# Minibinder edits against an FCD domain-containing protein from Roseibium

Target sequence: MSIQLQDLIEVMEILAALEGLAASILARLENKADVLAELECASTAALLAREQTDLNGWIDQDDCFHRIIAKHSNARLEREIGLNLDQIHRAIRVLTRMNGAPVEADADHRALIDAISCGNENAASEIAQAHRLNALQALKSVFERSGVSQL
Starting design: MSAAEARAALERQAADVLEKLIDEIEKSGYDQDLLNRFAELLDGFTRIVEDEEVRRKAAEALRRYLETGDAEEFLRRTREALALFARRAAQ

Here is the predicted structure of the unmutated complex.
């Protein structure tokens, strides 16, 4: 099922806000051991996939990273983030195939883990939001270069 | 597969790729881009590896490299950590 560019913009802007809130909730947790361990594994698996030129593996681990954030925030955010991630799944896969796995994304994941670990709620929120909005800008560039209005 | 089994598999995969990167770095005459990617993956490995002594040795290799810039020592110390990892994983 294809999705229109305007729909993708709206979904990704919603995701940025929701993921920012989820990240701030994680930074606020008193016991972060389990969530940090899960995020570290997903982050390292993504680095590994990149090094092995395993693009589908990278896409899967990036998706996993975002779902871990949602899972440990709260049940309502997990549901809403999950629904929005499902809607953009095809578009993210296309974007990554066209542009490759962005090196900036791995750096963003590291920065986000560090902000959560430090308990810096504002930094965690800002990093998570910027990460999603940067992906949106990359996607818009793909649409502009190709001249299509949907994926 | 259980969470513990998945992590162990990830540890083994990361160790294997680190070994290959060591070889590539040496063949390239210590290419800086390869060294940067190697250091990044080694950092990830140290954050997930369960064995405390392996973690300590790998983390020490990275720490000394960041302090001294001695790439040959970096690869040597990492090989020692990975050899220990391989030995204990076989037990």

Nothing here was tested at the bench: the structures and every effect on binding are a model's predictions.

## A39S

The predicted grip of the A39S variant on the target neither tightened nor loosened, so the starting design stayed the incumbent. A39 sits on the binder's second helix and had no steady contact with the target; S39 had none either. The binder's E40, next door, lost its contact with the target's L47, with no visible cost. Swapping one small side chain for another, slightly more polar one probably matters little where neither reaches the target.

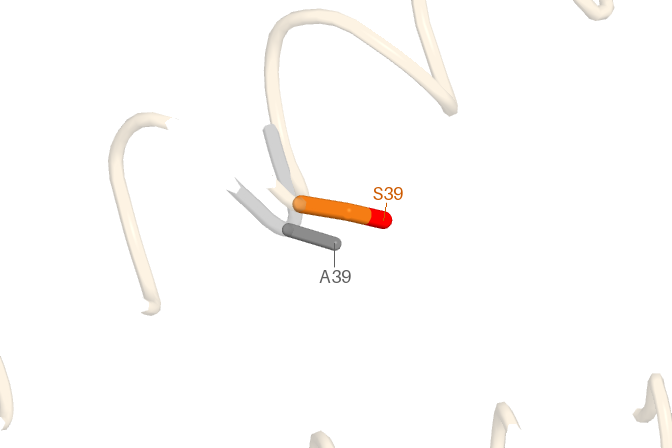
A39S, with the old side chain in gray and the new one in orange; no target residue is close enough to be drawn. Only one of the repeated predictions is pictured each time, with dashes for its possible hydrogen bonds; the description keeps to bonds found in a majority of the models.

## R7Q

R7Q, within the binding region of the binder, was predicted to disfavor binding to the target, and the incumbent was kept. R7 lies near the start of the first helix, where it only grazed the target's C41. Q7 grazed the same cysteine, so the listed contacts don't account for the drop. What did change was charge: arginine is positive and glutamine is neutral. The target surface here carries several acidic residues, so losing a positive charge may have cost some general attraction.

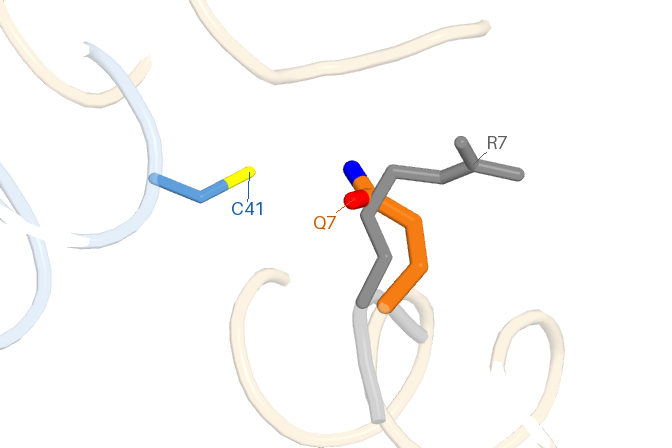
R7Q beside the target's C41.

## L41E

The L41E variant's affinity probably sank far below the incumbent's, and the edit was dropped. L41, on the second helix, rested against the target's L48, one greasy side chain against another. With E41 the model could not settle on a reliable placement for the binder, so no new contacts can be read. The likely reason is that a charged side chain is a poor partner for a leucine-lined patch, and the target's own acidic E51 is close by.

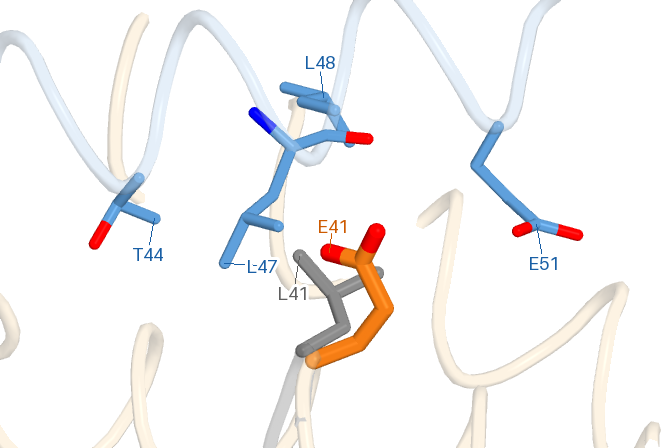
L41E, with the variant laid onto the earlier design's pose, near the target's T44, L47, L48 and E51.

## A14V and V17R

With A14V and V17R made together, the variant's predicted grip on the target tightened, and it became the new incumbent. Both positions are on the first helix. A14 had only brushed the target's L48, while the larger V14 sat firmly against it. V17 had lain against L48, E51 and Q52; R17 kept L48 and formed a salt bridge with E51.

The surroundings shifted too. The binder's R37 gained contact with E51, L41 moved from L48 to L47, and L21 let go of E51. The binder's E24 no longer sat near E51, where two negative charges had faced each other, but the binder's E40 now came close to the target's acidic D106. The new pairing of opposite charges at E51 probably helped, though the two edits were not separated, so neither can claim the gain.

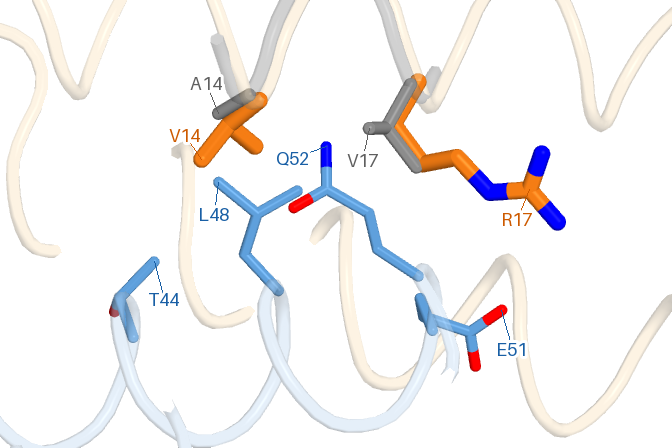
A14V and V17R near the target's T44, L48, E51 and Q52.

## N36R

N36R was predicted to favor binding to the target, and the design carrying it, along with V14 and R17, became the incumbent. N36 is on the second helix and had no steady contact with the target, and R36 had none either. The contacts therefore don't explain the gain. An added positive charge might be drawn at longer range to the acidic residues on this face of the target, but that is only a guess.

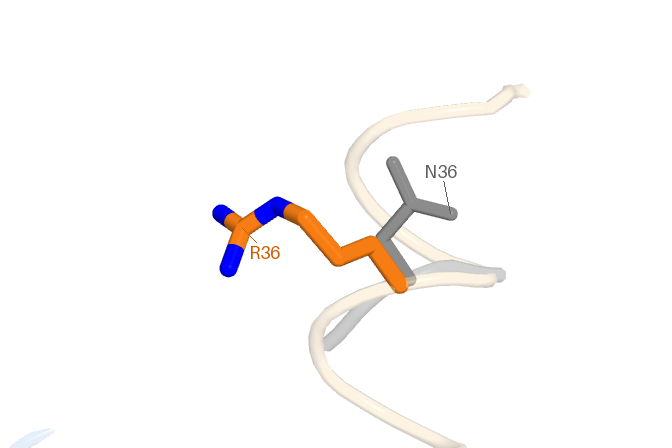
N36R; no target residue is close enough to be drawn.

## L41V

The L41V variant's affinity probably sank far below the incumbent's, and L41 was kept. In the incumbent, L41 lay against the target's L47. V41 lost that contact and touched E51 instead. Valine is just as greasy as leucine but shorter, so it probably filled the space beside L47 less well and ended up against a charged residue that offers it little.

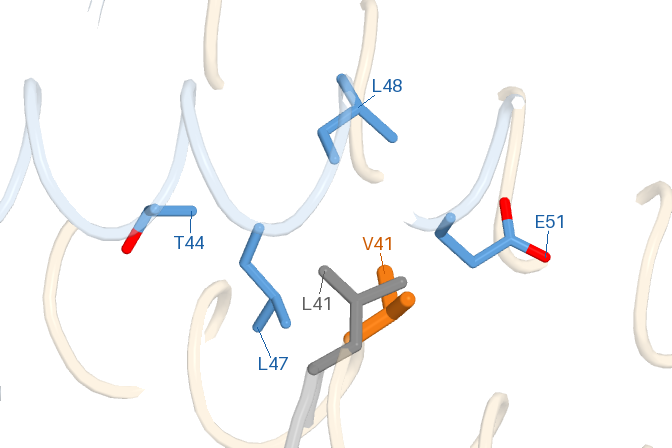
L41V near the target's T44, L47, L48 and E51.

## R47D and I48L

With R47D and I48L made together, the variant's predicted grip on the target loosened greatly, and the incumbent stood. These neighbors are on the second helix. R47 had formed salt bridges with the target's E40 and D114 and lain along R110, despite the matching charge there. D47 lost both salt bridges and put its own negative charge against E40.

I48 had nestled among E40, C41 and T44; L48 of the binder only grazed C41 and T44. The reversed charge at 47 is a likely cause of the loss, but the weaker fit at 48 may have contributed, and this variant can't tell them apart.

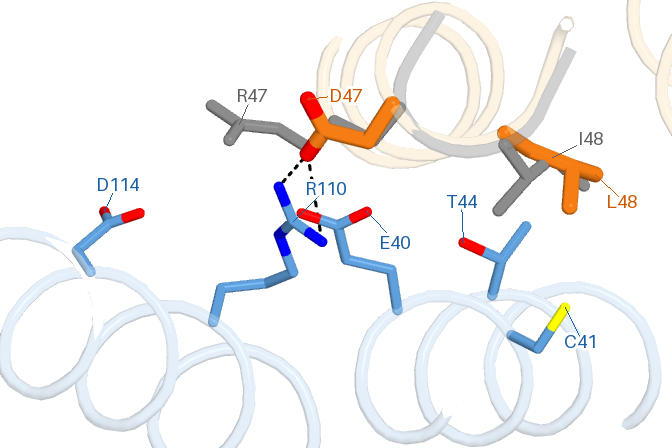
R47D and I48L near the target's E40, C41, T44, R110 and D114.

## Q13M

Q13M, within the binding region of the binder, was predicted to have a neutral influence on binding to the target, and the incumbent was kept. Q13, on the first helix, only skimmed the target's L48, and M13 did the same. R17 lost some of its contact with E51, again without a visible penalty. Methionine is greasier than glutamine but similar in length, which may be why so little changed.

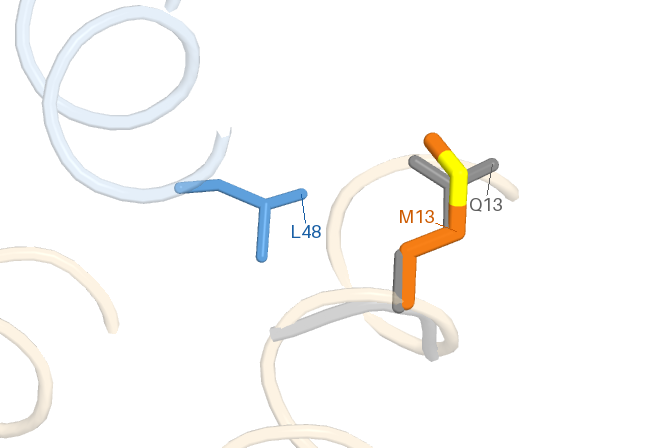
Q13M beside the target's L48.

## Q13I

The Q13I variant's affinity probably sank below the incumbent's, so Q13 remained. On contacts alone this looked like an improvement: I13 settled firmly against the target's L48, where Q13 had only skimmed it, and the binder's L41 gained contact with L48 as well. The contacts don't explain the loss. Isoleucine is bulkier close to the backbone than glutamine or methionine, so it may have disturbed the fit between the helices and the target, but nothing listed confirms that.

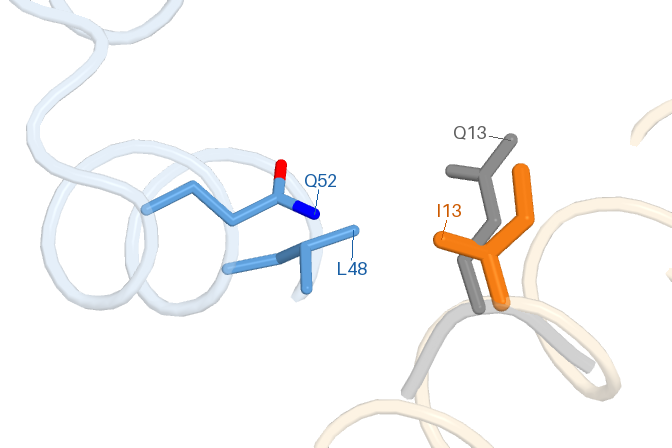
Q13I near the target's L48 and Q52.

## G44T

The predicted grip of the G44T variant on the target loosened greatly, and G44 was kept. G44 is on the second helix, and its backbone formed a hydrogen bond with the target's T44. The binder's T44 lost that bond. In exchange its side chain touched the target's T44 and L47, and the binder's L10 also reached the target's T44. Glycine has no side chain to hold the two surfaces apart, so the added bulk probably pushed the backbone out of bonding range.

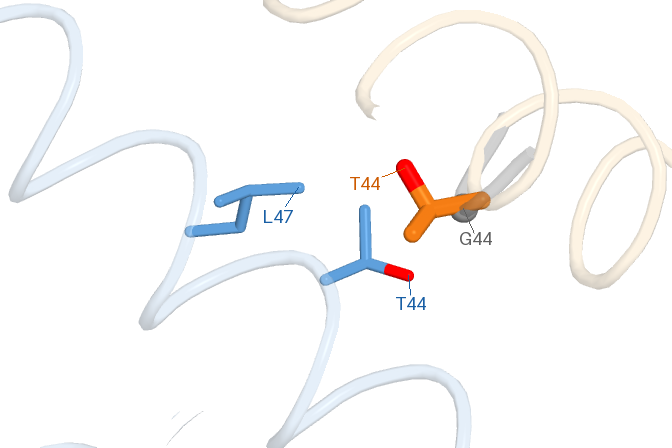
G44T near the target's T44 and L47.

## R7Q and L10I

R7Q and L10I together, both on the first helix, were predicted to disfavor binding to the target strongly, and the incumbent stayed. Q7 kept R7's contact with the target's C41, and I10 kept L10's contacts with C41 and A45. The side chain of R17 even gained a hydrogen bond to the backbone of E51.

So the contacts don't explain the fall. R7Q alone had already been predicted to weaken an earlier incumbent, which fits a cost from losing the positive charge. The larger drop here hints that L10I added to the harm, though L10I was not tried by itself.

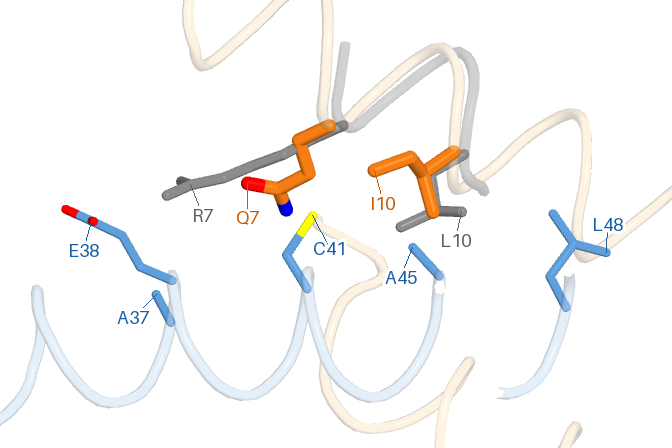
R7Q and L10I near the target's A37, E38, C41, A45 and L48.

## R17H and R47W

With R17H and R47W together, the variant's affinity probably sank far below the incumbent's, and both arginines were kept. H17, on the first helix, still touched the target's L48 and E51 but lost R17's salt bridge with E51. W47, on the second, still lay against E40 and R110 and added I113, but it gave up R47's salt bridges with E40 and D114. A broad aromatic surface probably couldn't replace the lost charge pairing, though the two edits can't be weighed separately.

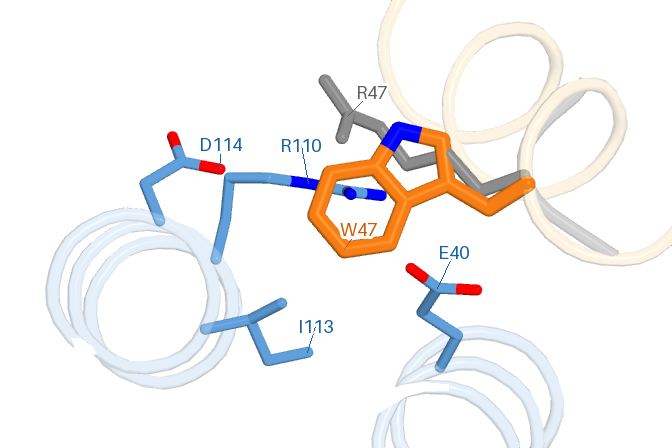
R47W near the target's E40, R110, I113 and D114.

## L41I and D43P

With L41I and D43P together, the variant's predicted grip on the target loosened greatly, and the incumbent was kept. Both positions are on the second helix. I41 left the target's L47 for E51, the same shift seen with V41. D43 had only grazed R110, and P43 lost even that. R47 also lost its salt bridge with the target's E40.

Isoleucine matches leucine in size but branches closer to the backbone, so it probably couldn't reach L47 in the same way. Proline fits poorly inside a helix and may have done damage of its own, so the blame can't be divided.

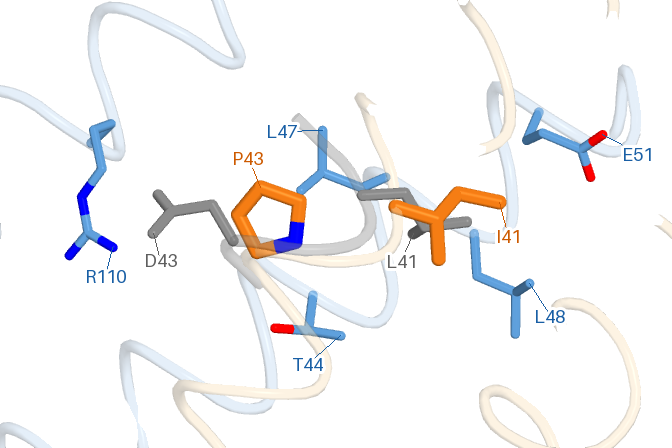
L41I and D43P near the target's T44, L47, L48, E51 and R110.

## R37H

R37H, within the binding region of the binder, was predicted to disfavor binding to the target, and R37 was kept. R37, on the second helix, both touched the target's E51 and formed a salt bridge with it. H37 still touched E51, but the salt bridge was gone. Histidine is shorter and mostly uncharged at neutral pH, so it was probably a weaker partner for an acidic residue.

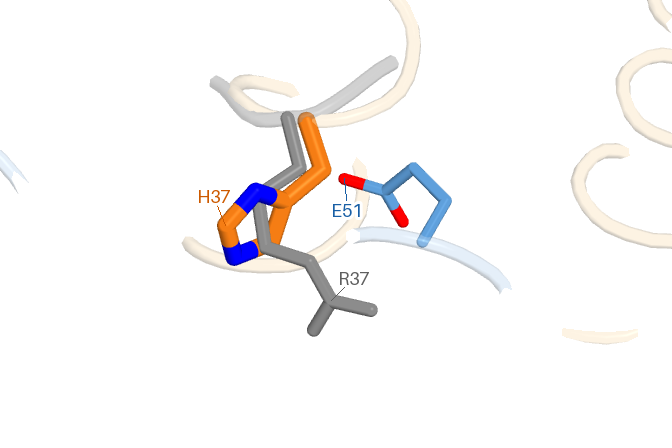
R37H beside the target's E51.

## R7Y and G44P

With R7Y and G44P together, the variant's affinity probably sank far below the incumbent's, and neither edit was kept. Y7 held on to the target's C41, as R7 had. P44 touched the target's T44 and L47 but lost the backbone hydrogen bond to T44, just as the threonine edit had. R17 also lost some contact with E51, and the binder's I48 let go of C41. The missing backbone bond is a likely cause, but the lost positive charge at position 7 may have added to it.

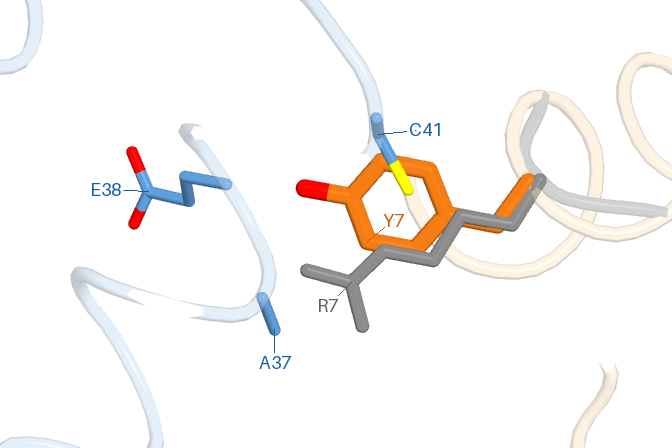
R7Y near the target's A37, E38 and C41.

## The best design

The best design overall was the one carrying A14V, V17R and N36R. It was predicted to bind far better than the starting design, and its modelled interface is a confident one.

Final design: MSAAEARAALERQVADRLEKLIDEIEKSGYDQDLLRRFAELLDGFTRIVEDEEVRRKAAEALRRYLETGDAEEFLRRTREALALFARRAAQ

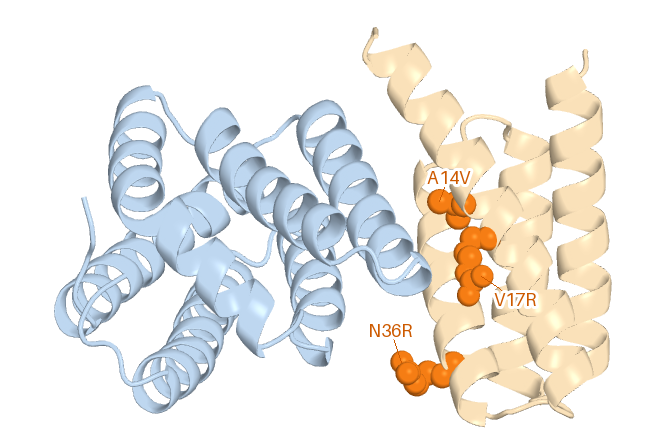
The whole final complex, with the target in pale blue, the binder in pale orange, and the side chains that differ from the start as orange spheres.

## What this target wants from a binder

The predictions favor two binder helices that set greasy side chains against the target's C41, A45, L47 and L48, with positive charges around them to meet its acidic residues.

Position 41 appears to need leucine itself: glutamate and valine each failed badly alone, and isoleucine failed alongside D43P. Position 44 favors glycine, whose backbone bonds to the target's T44; both replacements lost that bond, though proline was tried only with R7Y. L10 and I48 seem best left alone, but their swaps were never isolated.

Arginine is favored at 37, where it pairs with E51, and probably at 17, where it does the same, and at 47, where it pairs with E40 and D114. The evidence at 17 and 47 comes only from paired edits. Arginine at 7 is also favored, though its contacts don't show why, and at 36 it helped without touching the target. Valine at 14 came in with R17, so its own share is unknown.

The main things to avoid are negative charge facing the target's acidic residues, bulk at 44, and trust in contacts alone: Q13I gained contacts and was still predicted to bind less well.